Designing a nanobody against an HxlR-type helix-turn-helix protein

The target is an HxlR-type helix-turn-helix protein from Bacteroidota, possibly one domain of a longer chain. The binder is a nanobody, numbered sequentially, with binding loops CDR1, CDR2 and CDR3.

Target sequence: MKKDTNIDLQPFVKEETGEYNCPMTKVLRIIGGKWKLLILNAILLECPKRFGALKKKMPDITQATLTAQLRELERDGIILRTVYAESPPRVEYKLTELGLTLVPIIELLNQWGNTYCLHDKEGVL

Starting nanobody: QVQLVESGGGLVQAGGSLRLSCAASGFTFSDLLTAWYRQAPGKEREWVAAIYGIDDLIKYADSVKGRFTISRDNAKNTVYLQMNSLKPEDTAVYYCYVDFEEEYWGQGTQVTVSA

The target's site spans a helical region from Phe51 to Glu74, strands carrying Arg81, Val83, Val91 and Tyr93, and loops containing Arg50 and Pro89. All structures and binding effects here are computed from a model of the interface, not measured. Each step modifies the best design so far, initially the starting nanobody, which has no reliably modelled position on the target.

How would binding shift with L32F, replacing a CDR1 leucine with no known contacts? It is predicted to weaken. The larger aromatic side chain leaves the binder's position uncertain.

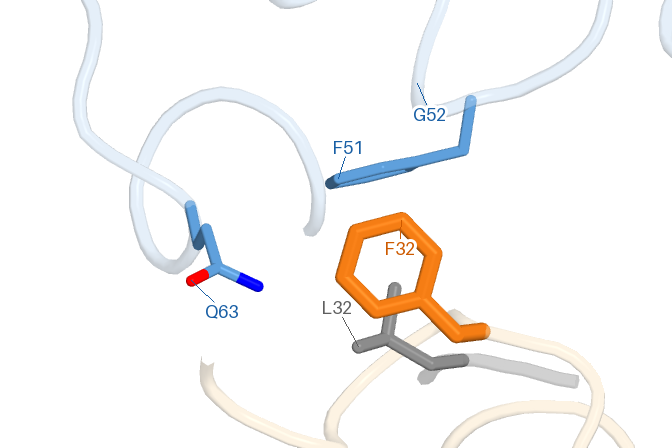
L32F near target Phe51, Gly52 and Gln63, with the old side chain gray, the new one orange and target residues blue. Here and below, any dashes link polar atoms that lie close in one sampled model; the text goes by what most predictions agree on, which may be fewer bonds.

Is L33F+D99S+E102G, which enlarges a CDR1 residue and removes two CDR3 acids, an upgrade or a downgrade? A predicted downgrade. Neither the old residues nor the new have dependable contacts to explain it.

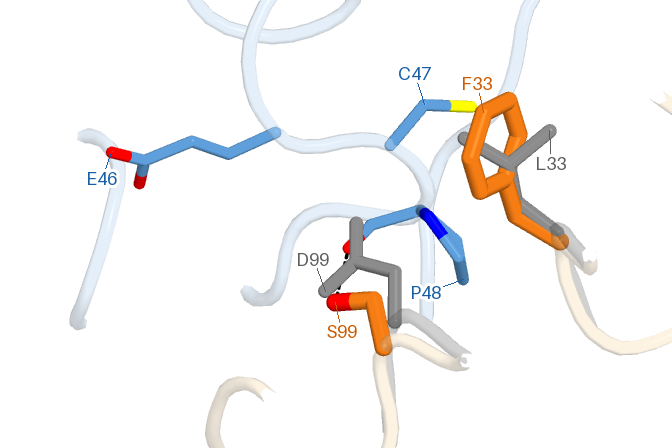
L33F+D99S, with the old binder overlaid on the new pose, near target Glu46, Cys47 and Pro48.

Should we expect a boost from S30M+D31Y+D99G, exchanging small polar residues for bulk in CDR1 and flexibility in CDR3? No, a decline is predicted. The binder remains unplaced.

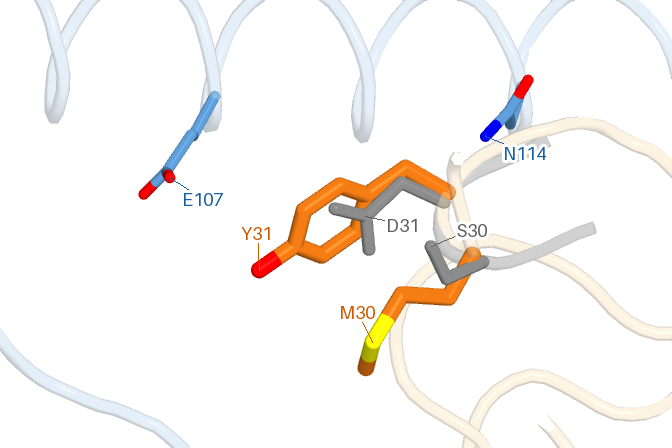
S30M+D31Y, with the old binder overlaid on the new pose, near target Glu107 and Asn114.

Is binding gained or reduced with F27D+L33M+F100S, which strips aromatic rings from CDR1 and CDR3? Reduced, the model predicts. Again no trustworthy interface shows why.

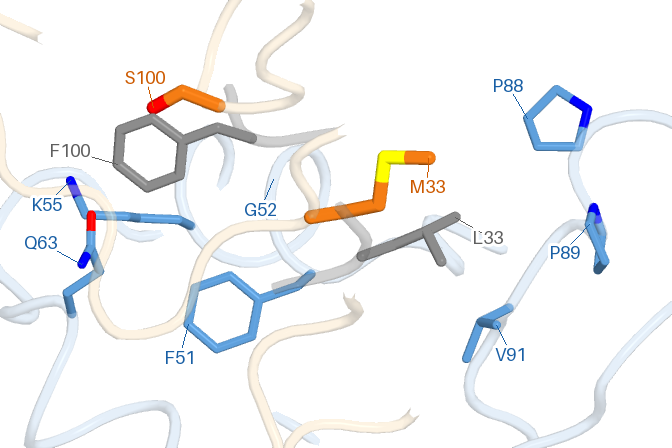
L33M+F100S near target Phe51, Lys55, Pro89 and Val91.

What happens to binding with Y52M+L57I+D99W, altering two CDR2 residues and putting tryptophan in CDR3? It is expected to weaken, and the binder still finds no settled position.

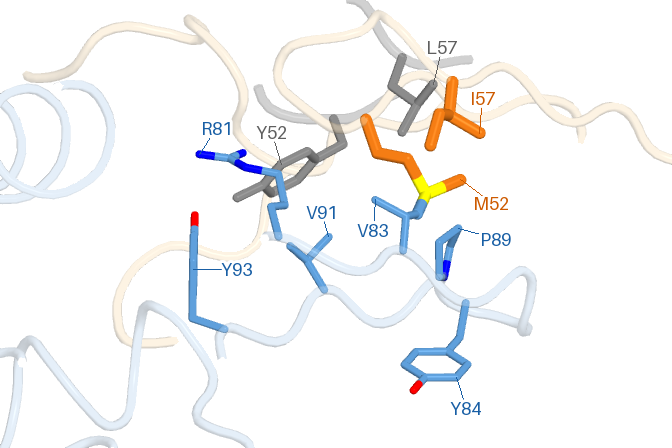
Y52M+L57I near target Arg81, Val83, Val91 and Tyr93.

Is L32A, trimming the CDR1 leucine, an upgrade or a downgrade? A computed downgrade. Both larger and smaller replacements fall short of leucine, though no contacts tell us why.

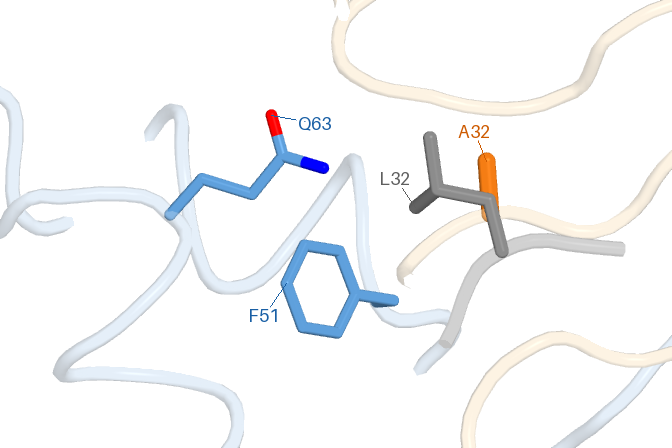
L32A near target Phe51 and Gln63.

Should D99Y, trading a CDR3 charge for an aromatic ring, boost binding? No, expect a decline. Tyrosine alone does not anchor this binder.

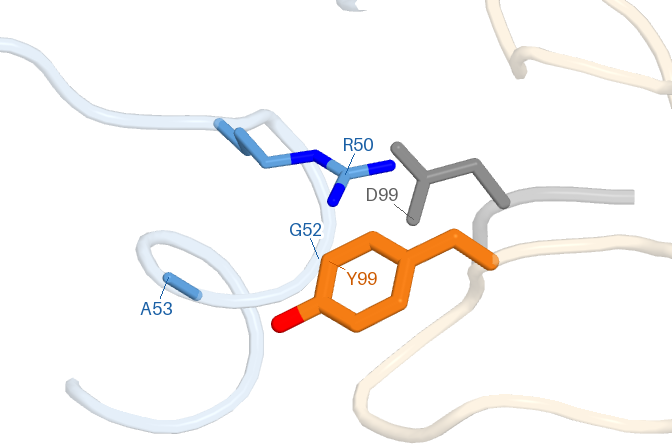
D99Y near target Arg50, Gly52 and Ala53.

Is binding gained or reduced with Y52Q+D55Y+K59L, which removes two charges from CDR2 and relocates its tyrosine? It is predicted to be reduced, with the pose still unresolved. The starting sequence stays the best design so far.

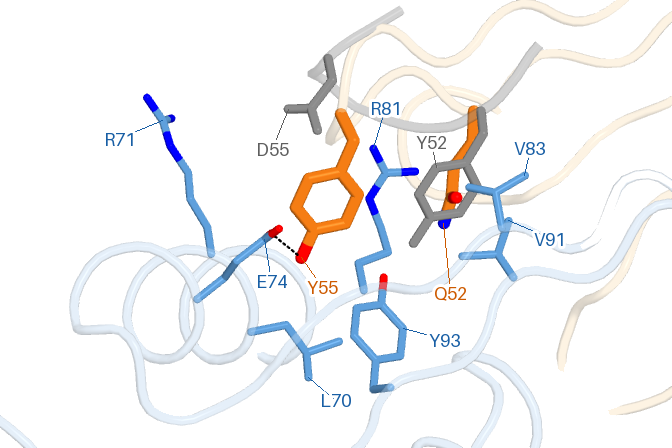
Y52Q+D55Y near target Arg71, Glu74, Arg81 and Val83.

How would binding shift with S30K+Y52L+I54Y, changing one CDR1 and two CDR2 residues that have no established partners? It is predicted to strengthen, and all three substitutions carry forward. A well-defined interface appears. The binder's Tyr54 lies against target Thr67, Leu70, Arg71, Arg81 and Tyr93 and hydrogen-bonds to Glu74. Binder Leu52 rests on target Val83 and Val91 and makes a backbone hydrogen bond with Arg81, while binder Lys30 makes one with target Gln63. Tyrosine plausibly suits this patch because its ring covers nonpolar surface while its hydroxyl can meet an acid, but the three substitutions share the credit.

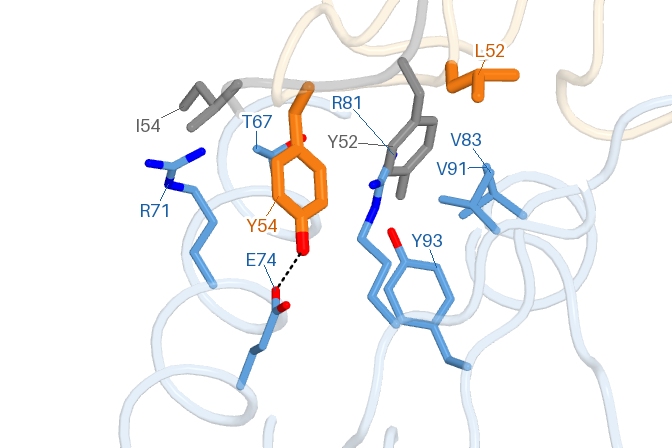
Y52L+I54Y near target Thr67, Arg71, Glu74, Arg81, Val83, Val91 and Tyr93.

Binder Leu32 touches target Phe51 and Gln63, Leu33 touches target Arg90 and Val91, and Glu102 forms a salt bridge with target Lys56. Is L32A+L33R+E102A an upgrade or a downgrade? A large predicted downgrade, and the defined pose disappears. Lost packing, a lost charge pair and a new arginine near the target's own arginines could all contribute.

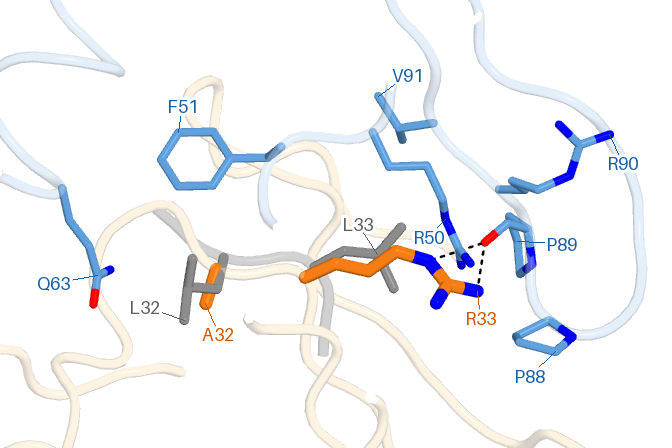
L32A+L33R near target Arg50, Phe51, Gln63, Arg90 and Val91.

Should we expect a boost from L52T+Y54L+E102R, replacing the leucine on the target's valines, the tyrosine bonded to target Glu74 and the acid paired with target Lys56? No, a steep decline is predicted, with no dependable pose. The smaller CDR2 side chains probably cover less surface, and the reversed charge may repel the lysine.

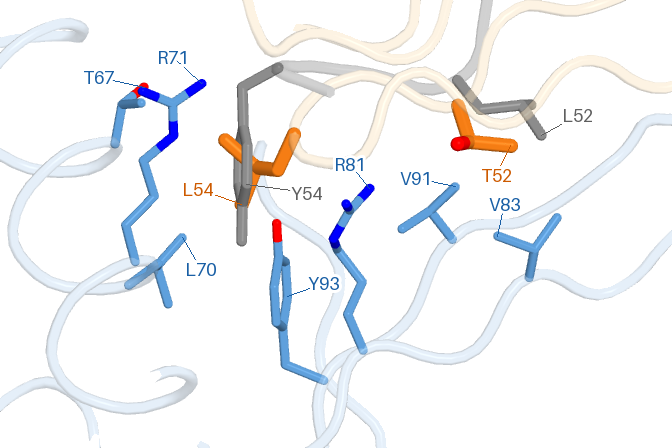
L52T+Y54L near target Thr67, Leu70, Arg71, Arg81 and Val83.

Binder Leu33 sits on target Arg90 and Val91, Ile's isomer leucine at position 57 grazes target Val83, and Phe100 meets target Gln63. Is binding gained or reduced with L33D+L57I+F100H? Gained, in the model, and this becomes the best design so far. Asp33 forms a salt bridge with target Arg50, stays against Arg90 and hydrogen-bonds to the Val91 backbone. Ile57 settles onto target Val83, and His100 contacts target Lys55. Binder Tyr97 and Glu103 also engage target Arg50, while binder Leu52 gives up its bond to target Arg81 and reaches Arg90. An acid seems well matched to this positive patch, although its effect is not isolated.

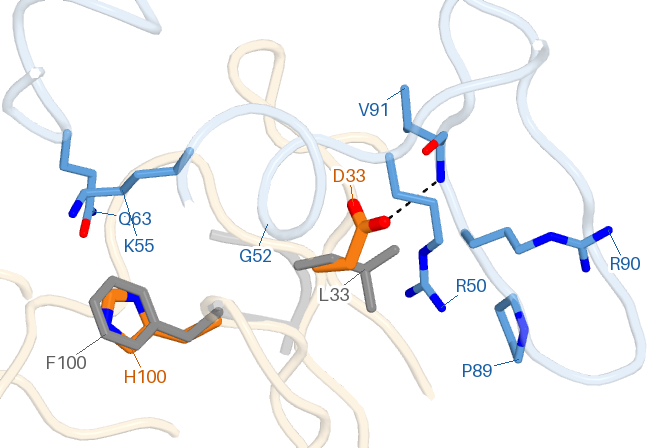
L33D+F100H near target Arg50, Lys55, Gln63, Arg90 and Val91.

How would binding shift with D33L+Y54I+E103D, which alters both binder acids paired with target Arg50 and the tyrosine spanning target Thr67 to Tyr93? It is predicted to weaken sharply. Asp103 keeps its salt bridge, but Leu33 touches only target Val91. Ile54 retains target Thr67, Leu70 and Arg71 while losing Glu74, Arg81 and Tyr93. The likely cost lies in these two aliphatic side chains, which cannot make their predecessors' polar bonds.

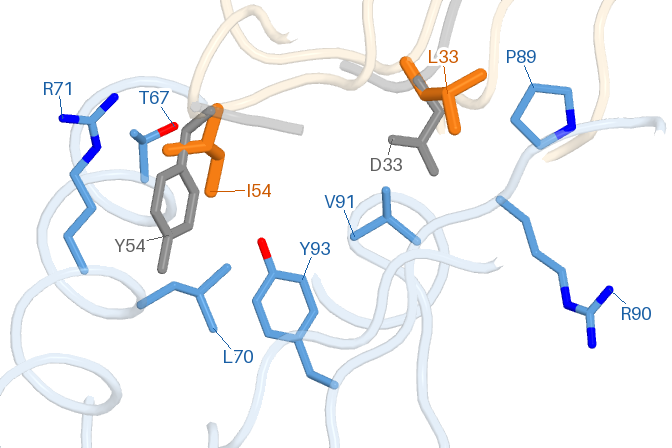
D33L+Y54I near target Thr67, Leu70, Arg71, Arg90, Val91 and Tyr93.

Binder Asp31 hydrogen-bonds to target Thr67, Leu52 now lies on target Pro89 and Arg90, and Tyr97 hydrogen-bonds to target Arg50. Is D31P+L52P+Y97A an upgrade or a downgrade? A major predicted downgrade, leaving the binder's placement uncertain. Two hydrogen-bonding side chains are gone, and the prolines may distort their loops.

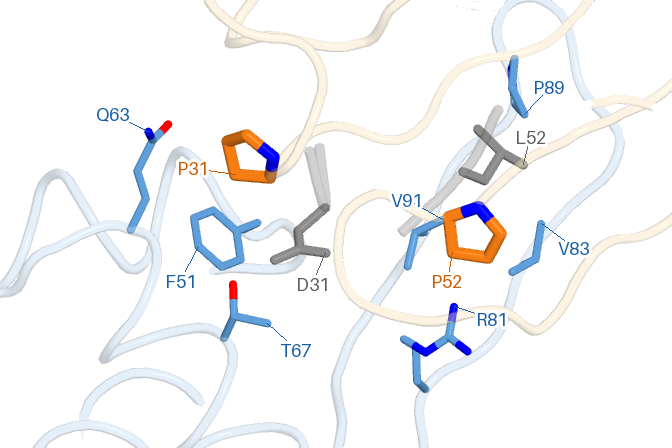
D31P+L52P near target Gln63, Thr67, Val83 and Pro89.

Should D31N+L32R+Y54T boost binding, given that the old residues meet target Thr67, Phe51 and the patch around Arg71, respectively? No, expect a large decline, and the pose is lost. Arginine is probably a poor replacement for leucine's nonpolar packing, and threonine is much shorter than tyrosine. Every replacement of Tyr54 fares badly, though always alongside other substitutions.

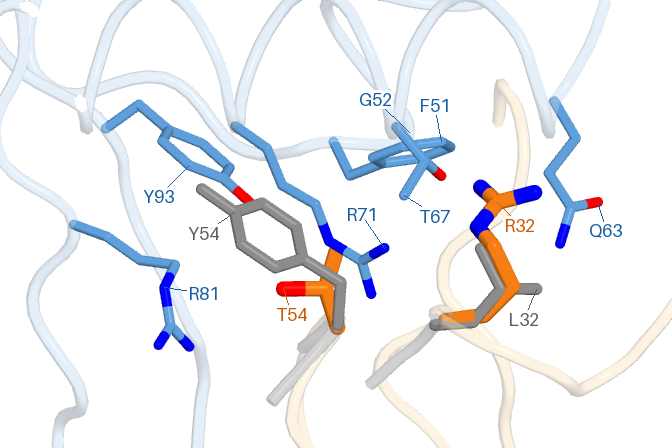
L32R+Y54T near target Phe51, Gln63, Thr67, Arg71, Arg81 and Tyr93.

Binder Leu32 touches target Phe51 and Gln63, Leu52 touches target Pro89 and Arg90, and Asp99 pairs with target Arg50. Is binding gained or reduced with L32M+L52F+D99Y? Greatly reduced, by prediction. Met32 keeps the same partners, Phe52 adds target Val83 and Val91, and Tyr99 lies on target Arg50 and Gly52. However, binder Asp33 loses its salt bridge, its hydrogen bond and its contact with target Arg90, and merely rests on Val91. Added bulk may displace it, so broader packing need not help.

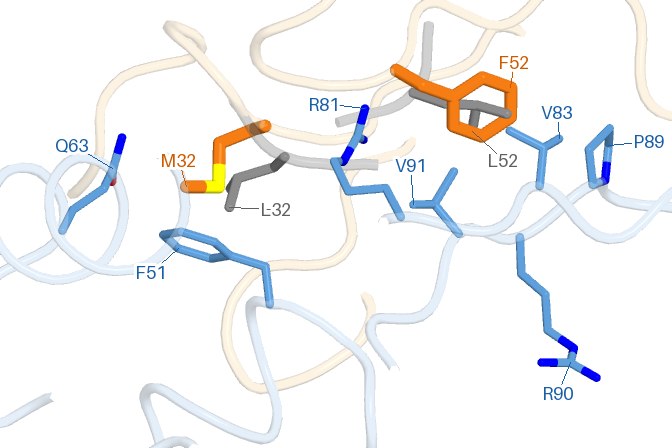
L32M+L52F near target Phe51, Gln63, Val83, Pro89, Arg90 and Val91.

How would binding shift with D99Y alone, giving up that aspartate's salt bridge to target Arg50? It is predicted to strengthen, and the substitution is kept. Tyr99 covers target Arg50, Gly52 and Ala53. Binder Ala35 and framework Tyr37 reach target Pro89, and Tyr37 hydrogen-bonds to target Ser87, while binder Leu32, Tyr54 and Asp55 shed some contacts. With other acids already serving Arg50, a ring may be more useful here. The same substitution hurts the starting design, so its value depends on context. This result also points to L32M, L52F or both as the previous step's problem.

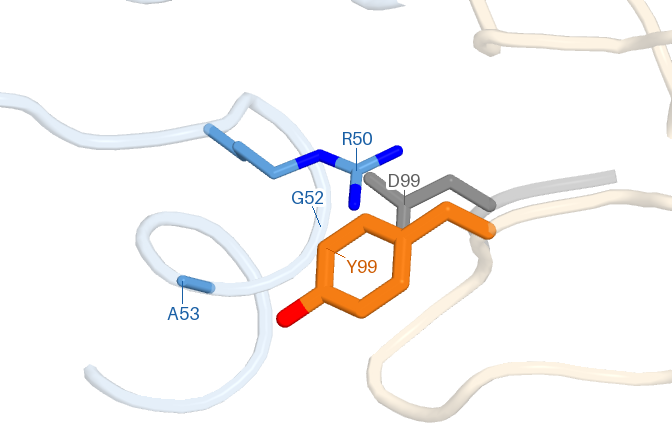
D99Y near target Arg50, Gly52 and Ala53.

Is F29V+T34A, shrinking two CDR1 residues that make no lasting contact with the target, an upgrade or a downgrade? A predicted upgrade, and both carry forward. Neither new residue has a steady partner, and binder Thr28 loses a hydrogen bond to target Gln63. The contacts do not explain the gain, which might reflect a change in loop shape.

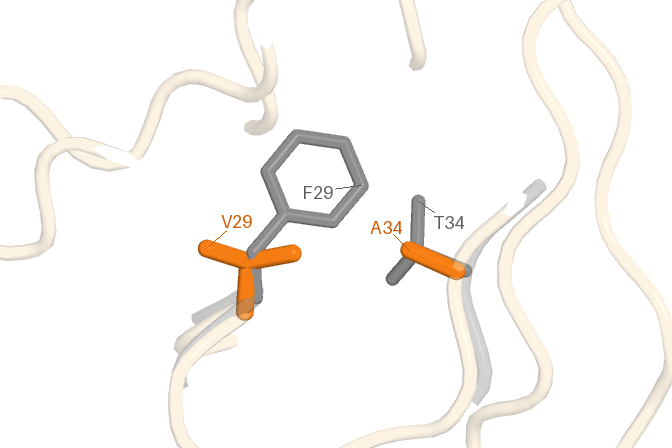
F29V+T34A, with no target residue close enough to be drawn.

Should we expect a boost from Y99D, replacing the ring that lies on target Arg50 and Gly52? No, a large decline is predicted. Asp99 regains its salt bridge to target Arg50, but binder Asp33 loses its own, and binder Ala35 and Tyr37 lose contacts with target Pro89 and Ser87. In this setting, the two aspartates may compete for one arginine.

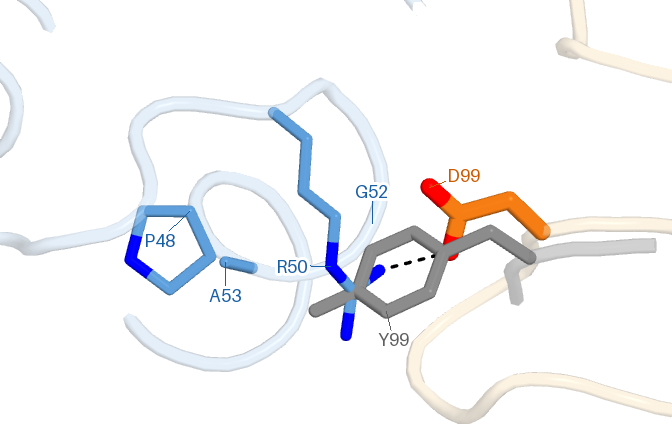
Y99D near target Pro48, Arg50, Gly52 and Ala53.

The best design overall carries F29V+S30K+L33D+T34A+Y52L+I54Y+L57I+D99Y+F100H. It has a confidently modelled interface and far better predicted binding than the start.

Final nanobody: QVQLVESGGGLVQAGGSLRLSCAASGFTVKDLDAAWYRQAPGKEREWVAAILGYDDIIKYADSVKGRFTISRDNAKNTVYLQMNSLKPEDTAVYYCYVYHEEEYWGQGTQVTVSA

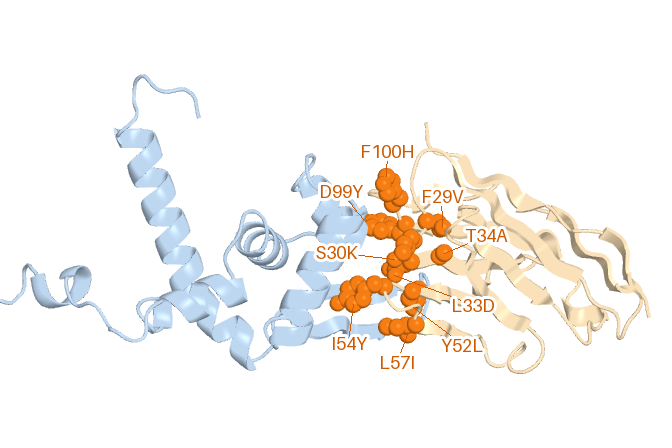
The final complex, with the target pale blue, the binder pale orange and side chains that differ from the start as orange spheres.

What does this target want from a binder? The predictions favor tyrosine at binder position 54, packing between the target's helix and strands and bonding to Glu74. Around target Arg50, they favor an acid at binder position 33, hydrogen-bonding Tyr97 and, once the pose is established, tyrosine at 99, the best-isolated preference. Medium-sized aliphatic side chains fit binder positions 32, 52 and 57, against target Phe51, Pro89 and Val83, respectively. Binder Asp55, Glu101 and Glu102 complement the target's arginines and lysines, Asp31 bonds to target Thr67, and framework Tyr37 and Trp47 cover the target's Pro89 loop. Small residues are favored at binder positions 29 and 34, as a pair.

The predictions argue against restoring aspartate at binder position 99. On the weaker evidence of combined substitutions, they also discourage shrinking Tyr54, arginine at 32, 33 or 102, proline at 31 or 52, and extra bulk that may disturb Asp33.